Q: The target is an archaeal protein containing a PadR transcription regulator N-terminal domain.

Target sequence: MPDTTRYKYIGHPIRLMSRVPDSEECCPPSCCDMRGMLSFQILWELSKKPMNGQELARRIAERRGSRPTPGTIYPALRDLAVRKLIDGTSDGKQVVYTLTETGKQGLVEARRYFYHAFGDIFEDCKTSHSV

Starting minibinder: MSEKEKIKQELQQLFEDLDEMEYGPKPKSLSADEAIKIVDKMTKKAVKADPKKAKLIKRAAKRTKKALKKGKFSPNFALQNFLFVLLFLLNH

The two are predicted to dock like this:
């Protein structure tokens, strides 16, 4: 069907890394099931270094102006871990999270959408010299 | 409080509400139609508060609604990306 599913696994068609695979069917990448930007922001921060949930919340607050609550960020981390996009390792009293290979792939897909959809808007708002 | 500051506070509340819908104790799904309504509402407010950014705001809204209609990403994800762009535009 039109804009549905087994067919919607198409990166940007031109960079068409994969045009719709002949198998088309590709399911959306697991990162495309990100339930919200919080998951995207978590993966993005973890691409920089491993960190625990409190540091993740602080860094996300710096970027979006509001700190995710423990009642949302920890379930988001759990969901990402269940989906095998991140790993959590207990280190005494804290859990330190890292990206998995699948999580890195998911981050690439989410960033591709974001930059394709909005990249020129950021550039037009900021000049080329980032003033 | 200025209109821009009211909108920024509304955006912060929306981020929290949308995170709660996805990950809170009583998760709720967000439909594409519901997300489009929020995009339209926030677009109208933001254009009124910052007419100089109207073209960029409307462009972001149009692309977000296109993505929502395609269904390639969850409505919550697409909507929050729009809200983040809107916050960026109002801050710069």
């Amino acid at each position: 069907m039109p804009d549905t599913t087994r067919y919607k696994y198409i990166g940007h068609p031109i960079r068409l890394m994969s045009r719709v695979p002949d198998s088309e069917e590709c399911c959306p990448p697991s990162c495309c099931d990100m339930r919200g930007m919080l998951s995207f922001q978590i993966l993005w921060e973890l691409s920089k270094k491993p960190m625990n949930g409190q540091e993740l919340a602080r860094r996300i607050a710096e970027r979006r102006g509001s700190r995710p609550t423990p009642g949302t960020i920890y379930p988001a981390l759990r969901d990402l871990a269940v989906r095998k996009l991140i790993d959590g390792t207990s280190d005494g009293k804290q859990v330190v999270y890292t990206l998995t290979e699948t999580g890195k792939q998911g981050l690439v897909e989410a960033r591709r959408y974001f930059y394709h959809a909005f990249g020129d808007i950021f550039e037009d708002c900021k000049t080329s010299h980032s003033v | 409080m200025s209109e821009k500051e009211k909108i920024k506070q509304e955006l912060q509340q929306l981020f929290e509400d949308l995170d709660e819908m996805e990950y809170g104790p009583k998760p709720k799904s967000l439909s594409a139609d519901e997300a489009i309504k929020i995009v339209d509402k926030m677009t109208k407010k933001a254009v009124k508060a910052d007419p100089k950014k109207a073209k960029l705001i409307k462009r972001a809204a149009k692309r977000t609604k296109k993505a929502l209609k395609k269904g390639k990403f969850s409505p919550n994800f697409a909507l929050q990306n729009f809200l983040f762009v809107l916050l960026f535009l109002l801050n710069h």

A: Every structure and change in binding described here is a computed prediction, not a measurement.

Q: The first trial is Lys41Glu, in binder helix 2, where the lysine has no stable contact with the target. What happens?

A: Predicted binding is essentially unchanged, and the starting design remains the reference for comparison. Glutamate makes no lasting contact either, so the charge reversal probably lies too far from the target to matter.

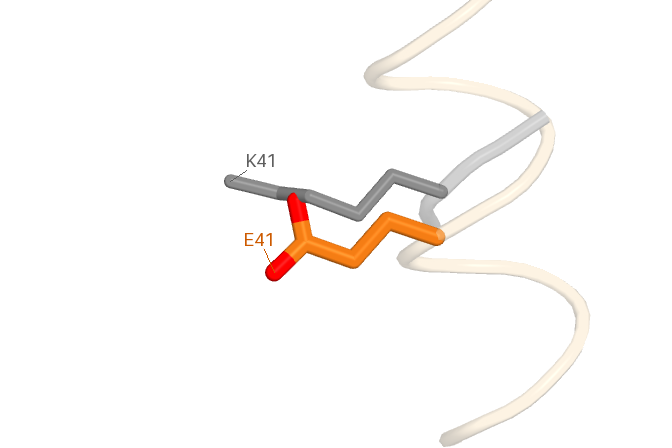
Lys41Glu, with no target residue close enough to draw; close-ups show old side chains in gray, new ones in orange and target residues in blue. Dashes in these pictures mark polar contacts in a single prediction; the discussion ignores those that don't recur across predictions.

Q: In helix 4, binder Phe77 rests against target Met34, Gly36, Phe40 and Tyr113. What does Phe77Trp do?

A: The modelled interface deteriorates, so phenylalanine stays. Tryptophan reaches target Met37 but loses Phe40, suggesting that the larger ring cannot settle into the same hydrophobic space.

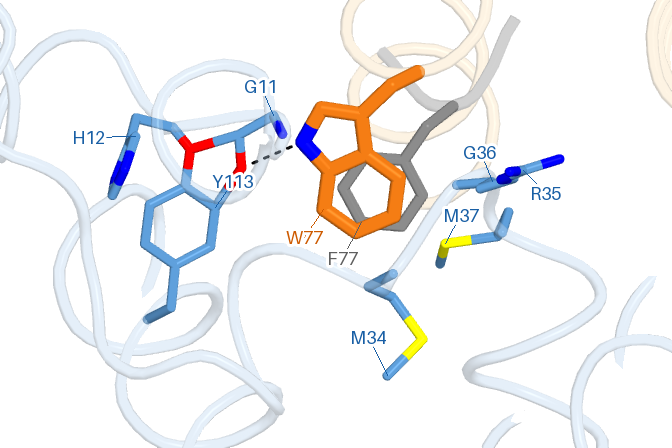
Phe77Trp among target Met34, Gly36, Met37 and Tyr113.

Q: How about Leu56Met with Val85Met? The helix 3 leucine touches target Ile121, Asp124 and Cys125, and the helix 4 valine meets target Phe114, Phe118 and Phe122.

A: The pair underperforms badly in silico and is discarded. No reliable binding arrangement emerges. Flexible methionines may fit this patch less well than branched side chains, though either replacement could be responsible.

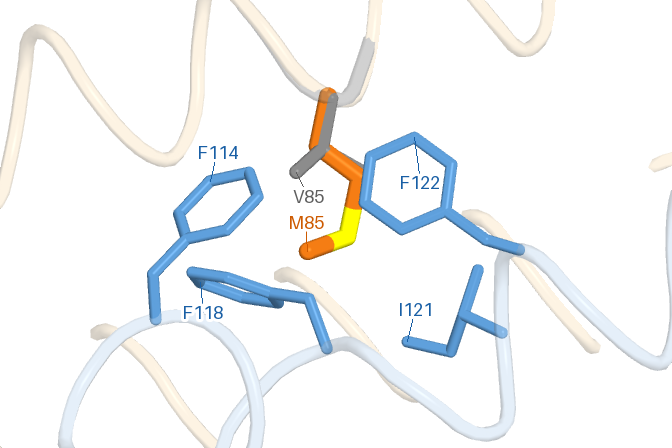
Val85Met overlaid on the reference pose, with target Phe114, Phe118, Ile121 and Phe122.

Q: Next come Lys53Phe, Phe88Leu and His92Pro. The binder's lysine and histidine, both in loops, graze target Cys125, while its helix 4 phenylalanine contacts target Phe122 and Cys125.

A: Predicted binding holds level, and the reference stands. Binder Phe53 now lies against target Cys125, Leu88 retains only target Phe122, and Pro92 has no persistent contact. Binder Phe77 also gains target Ala110. Gains and losses may cancel.

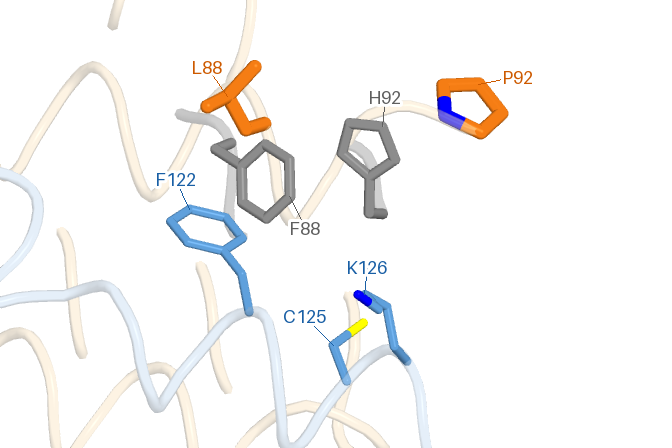
Phe88Leu and His92Pro near target Phe122, Cys125 and Lys126.

Q: What of Thr64Val and Lys69Arg in helix 3? The threonine just brushes target Phe118, and the lysine has no regular partner.

A: They are expected neither to help nor to hurt, and are left out. Binder Val64 and Asn81 both settle against target Phe118, while the new arginine finds no partner. The extra packing is apparently too modest to count.

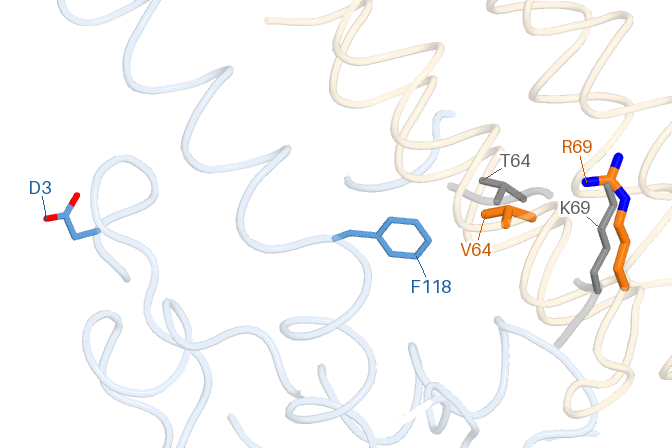
Thr64Val and Lys69Arg with target Asp3 and Phe118.

Q: Binder Arg63, also in helix 3, hydrogen-bonds to the backbone of target Ala117 and forms a salt bridge with target Asp120. How does Arg63Gln fare?

A: It performs on a par with the reference in silico and is not adopted. Glutamine preserves the backbone bond and leans on target Ala117 and Phe118, which may offset the missing salt bridge.

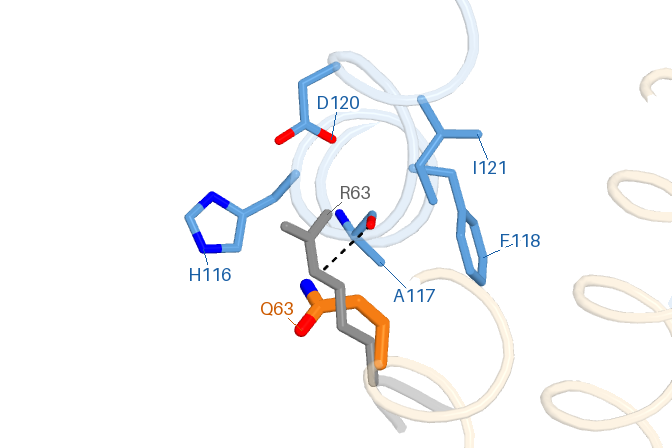
Arg63Gln beside target Ala117, Phe118 and Asp120.

Q: Nearby, binder Arg59 forms salt bridges with target Asp120 and Asp124 and touches target Ile121. What follows from Arg59Lys?

A: Predicted binding is about the same, so arginine remains. Lysine keeps the contact with target Ile121 but loses the salt bridges. Those pairings seem dispensable, perhaps because water competes for them or a nearby positive charge suffices.

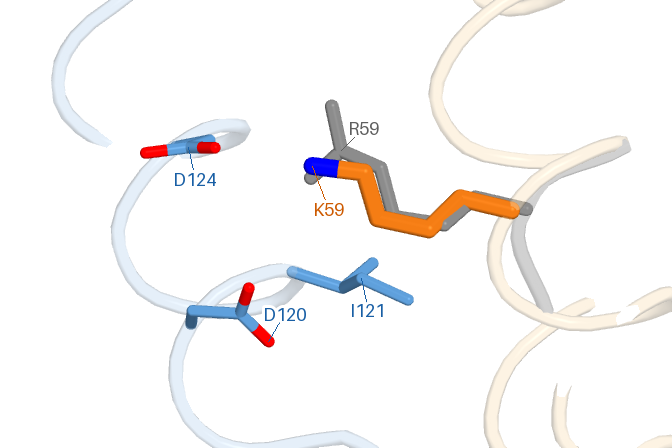
Arg59Lys with target Asp120, Ile121 and Asp124.

Q: And Arg59Phe together with Phe15Asp? The arginine has those same partners, and binder Phe15, in helix 1, lies against target Arg64.

A: The modelled interface deteriorates sharply, and both are dropped. The binder has no dependable placement. Aspartate removes a broad packing surface, while phenylalanine puts an uncharged ring beside the target's acidic residues. Either could explain the loss.

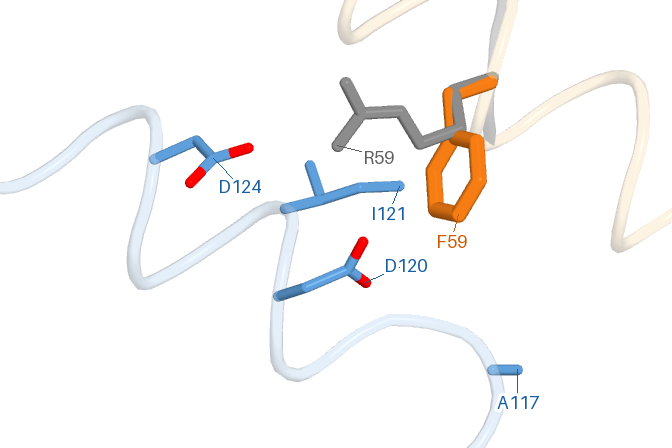
Arg59Phe overlaid on the reference pose, near target Asp120, Ile121 and Asp124.

Q: Consider Glu22Ala with Ala78Val. The helix 1 glutamate rests on target Arg35, and the helix 4 alanine has no consistent contact.

A: Predicted binding is improved, and this becomes the reference. Binder Ala22 hydrogen-bonds through its backbone to target Arg35, and Val78 grazes target Tyr113. Binder Tyr23 gains bonds to the backbone of target Met34 and Gly36 while leaving Pro75, and binder Gln12 loses its bond to target Gly65. The smaller residue may let helix 1 nestle against the target loop, but neither replacement is tested alone.

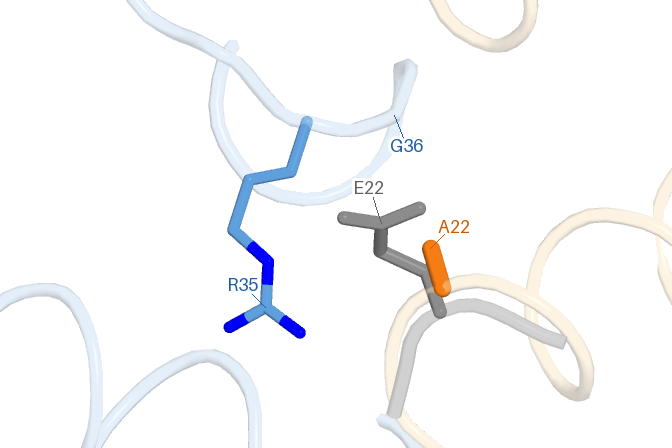
Glu22Ala next to target Arg35 and Gly36.

Q: What about Phe15Tyr plus Asn81Met? The phenylalanine contacts target Arg64, and the helix 4 asparagine touches target Tyr113 and Phe114.

A: The modelled interface is no better or worse, so neither is kept. Binder Tyr15 adds packing with target Met37 and a hydrogen bond to Gln41, and binder Met81 extends to target Phe118. Losses elsewhere, including the bond from binder Tyr23 to target Met34, may balance these gains.

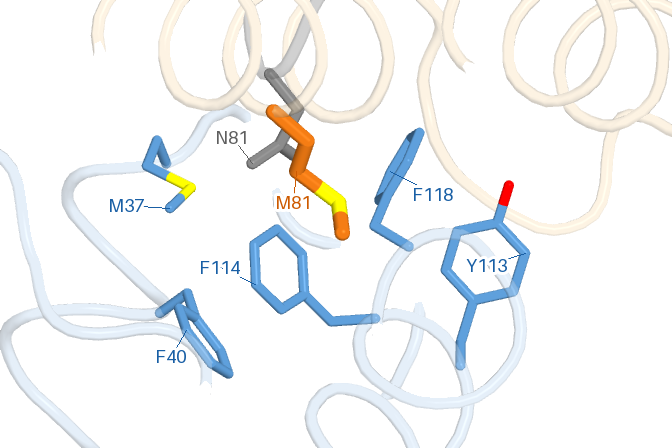
Asn81Met among target Met37, Phe40, Tyr113, Phe114 and Phe118.

Q: Now take Gln12Leu, Arg63Tyr and Asn81Val. The helix 1 glutamine hydrogen-bonds to target Arg64 and Ser66 and touches Gly65. The arginine pairs with target Ala117 and Asp120, and the asparagine meets target Tyr113 and Phe114.

A: This combination is expected to hurt and is set aside. Binder Leu12 retains only target Gly65. Binder Tyr63 hydrogen-bonds to target Asp120 and rests on Phe118 and Ile121, but loses the Ala117 bond. Binder Val81 meets target Met37, Phe114 and Phe118. The added packing may not repay the lost polar contacts, including some from binder Ala22 and Tyr23.

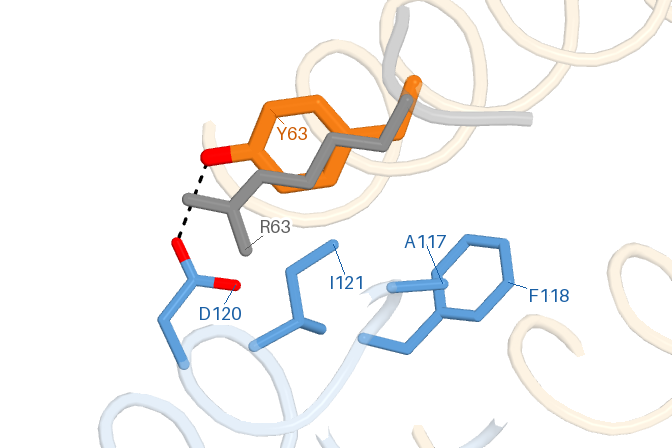
Arg63Tyr with target Ala117, Phe118, Asp120 and Ile121.

Q: Suppose Arg63Tyr is paired with Phe84Leu. Besides the arginine's links to target Ala117 and Asp120, this involves a helix 4 ring touching target Met37 and Phe114.

A: Predicted binding is reduced, leaving the reference in place. Binder Tyr63 lies against target Ala117 and Ile121 without the arginine's polar bonds, and binder Leu84 only skims target Met37. Both plausibly contribute, but their effects cannot be separated.

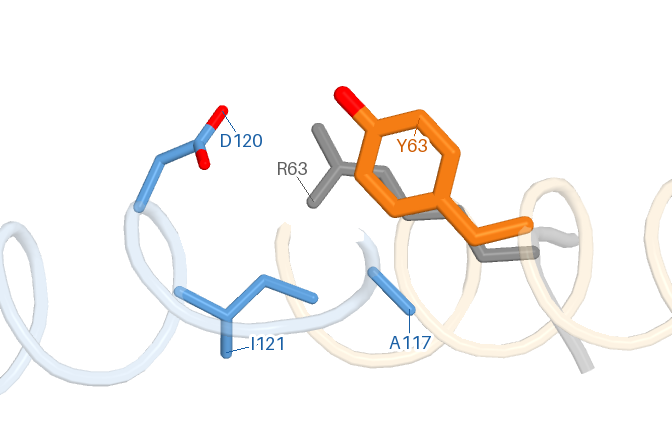
Arg63Tyr near target Ala117, Asp120 and Ile121.

Q: What does Phe84Tyr do alone, at that same site against target Met37 and Phe114?

A: It matches the reference in silico and is not taken up. Tyrosine keeps both contacts and reaches target Arg63. The shared ring probably does the packing, with the hydroxyl adding little here.

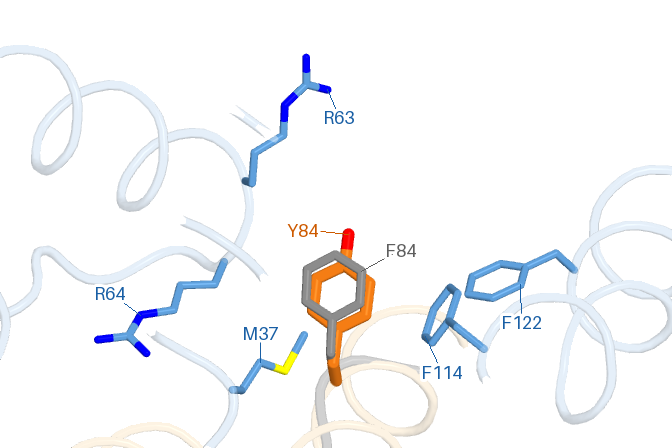
Phe84Tyr with target Met37, Arg63, Arg64, Phe114 and Phe122.

Q: Binder Asn76, in helix 4, sits against target Gly36. What is the effect of Asn76Phe?

A: The modelled interface improves, making this the new reference. The ring only lightly touches target Tyr9, Arg35 and Gly36, which hardly explains the gain. Small adjustments elsewhere may matter: binder Phe15 reaches target Met37, binder Gln80 bonds to that residue's backbone, and binder Glu16 bonds to target Ser66, though some other packing is lost.

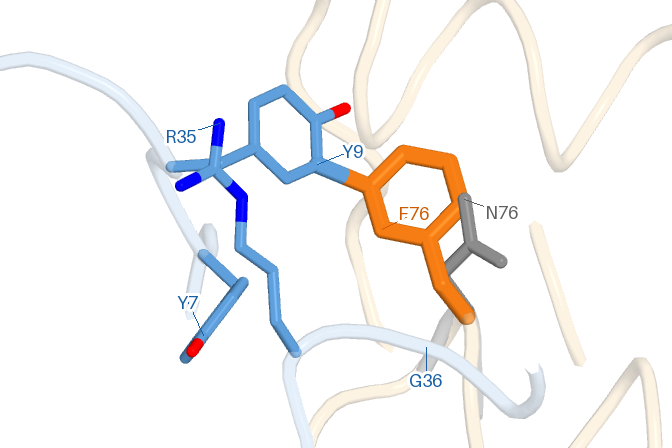
Asn76Phe near target Tyr7, Tyr9, Arg35 and Gly36, with the earlier binder overlaid on the new pose.

Q: How do Phe15Ala, Ala60Asp and Phe88Leu fare together? Binder Phe15 touches target Met37 and Arg64, the helix 3 alanine faces target Phe118, and binder Phe88 meets target Phe122 and Cys125.

A: Predicted binding is greatly reduced, and none is retained. No trustworthy arrangement is found. Phe88Leu is tolerated in an earlier combination, so suspicion falls more on removing the binder's Phe15 ring or pressing a charged aspartate against the target's hydrophobic Phe118.

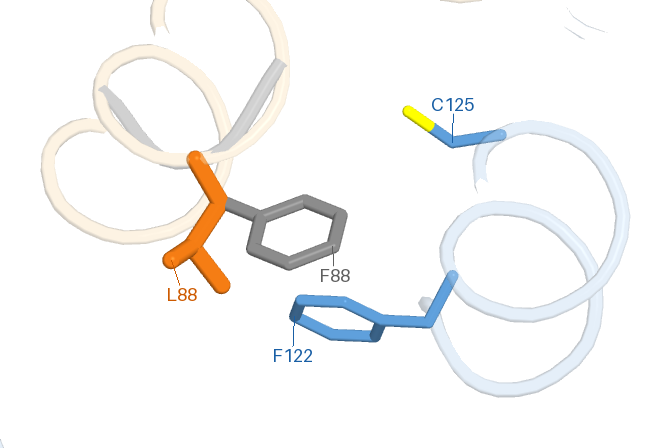
Phe88Leu overlaid on the reference pose, beside target Phe122 and Cys125.

Q: What about Lys53His, Ala60Met and Phe84Tyr? The lysine now touches target His129, the alanine target Phe118, and the phenylalanine target Met37, Phe114 and Phe122.

A: This design outperforms the reference in silico and replaces it. Binder Met60 spans target Phe118 and Ile121, while His53 merely brushes target Cys125. Binder Tyr84 lies against target Met37 and Arg64 and hydrogen-bonds to the backbone of target Arg63. Binder Val78 and Asn81 also gain packing on target Tyr113 and Phe118, respectively. Since Phe84Tyr alone is neutral on an earlier reference, methionine filling hydrophobic space is a plausible explanation, though it is not isolated.

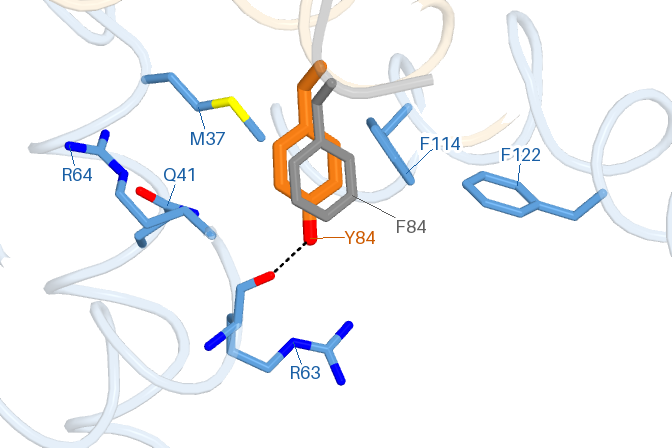
Phe84Tyr among target Met37, Gln41, Arg63, Arg64 and Phe114.

Q: Binder Val85 still contacts target Phe114, Phe118 and Phe122. What comes of Val85Ile?

A: The modelled interface scarcely changes, and valine stays. Isoleucine keeps those partners and adds target Ile121. There seems to be room for another carbon, but little reward for it.

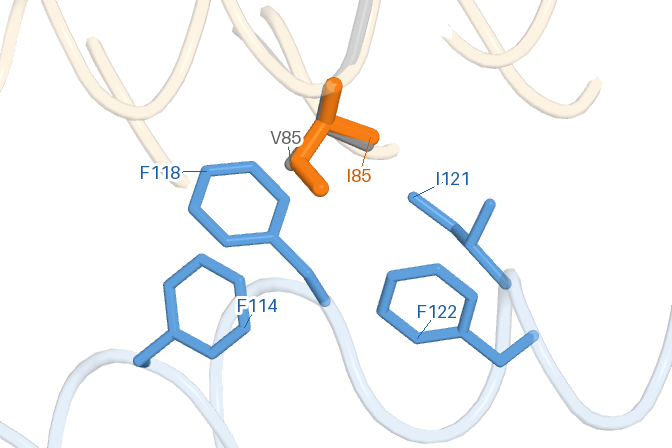
Val85Ile against target Phe114, Phe118, Ile121 and Phe122.

Q: And Arg63Ser, Asn81Tyr and Val85Trp? The arginine engages target Ala117 and Asp120, the asparagine touches target Met37, Phe114 and Phe118, and the valine sits among the same target phenylalanines.

A: They are expected to hurt considerably and are rejected. The binder shifts position. Its Ser63 only grazes target Asp120 and Ile121, and its Tyr81 meets target Phe114, Phe118 and Phe122, while its Trp85 hardly reaches even Phe122. The large rings may crowd each other just as serine gives up the polar links.

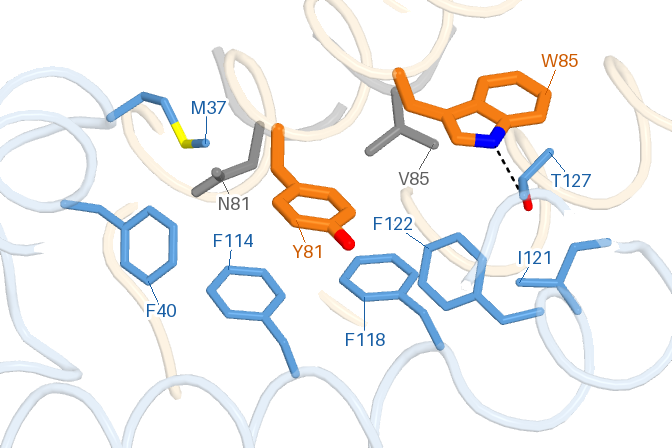
Asn81Tyr and Val85Trp with target Met37, Phe40, Phe114, Phe118 and Phe122.

Q: Which design comes out best overall?

A: The one carrying Glu22Ala, Lys53His, Ala60Met, Asn76Phe, Ala78Val and Phe84Tyr. Its predicted binding is greatly improved over the start, and its interface is modelled with confidence.

Final sequence: MSEKEKIKQELQQLFEDLDEMAYGPKPKSLSADEAIKIVDKMTKKAVKADPKHAKLIKRMAKRTKKALKKGKFSPFFVLQNFLYVLLFLLNH

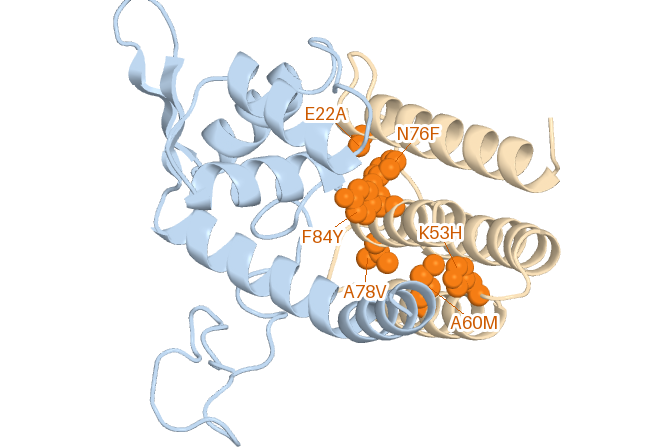
The final complex, with the target in pale blue, the binder in pale orange and the changed side chains as orange spheres.

Q: What does this target want from a binder?

A: The predictions favor well-fitted hydrophobic side chains over target Phe114, Phe118, Ile121, Phe122 and Cys125. Binder Leu56, Met60, Phe88 and Leu89 cover this patch, along with valine or isoleucine at 85. Binder Phe77 suits the space by target Phe40 and Tyr113, and phenylalanine or tyrosine at binder positions 15 and 84 suits target Met37 and Arg64.

Around the target loop at Arg35 and Gly36, the favored design has a small residue at binder position 22, a hydrogen-bonding Tyr23 and a phenylalanine at 76. Binder Gln12 bonds to target Ser66, and binder Asp19 pairs with target Arg64. At binder position 63, arginine or glutamine can bond to the backbone of target Ala117, while the salt bridges from 59 or 63 appear dispensable when either position is changed conservatively.

The predictions disfavor tryptophan at binder position 77. More tentatively, because these replacements appear only in combinations, they argue against methionine or tryptophan at 85, aspartate at 60, tyrosine or serine at 63, and losing the ring at 15 or 84.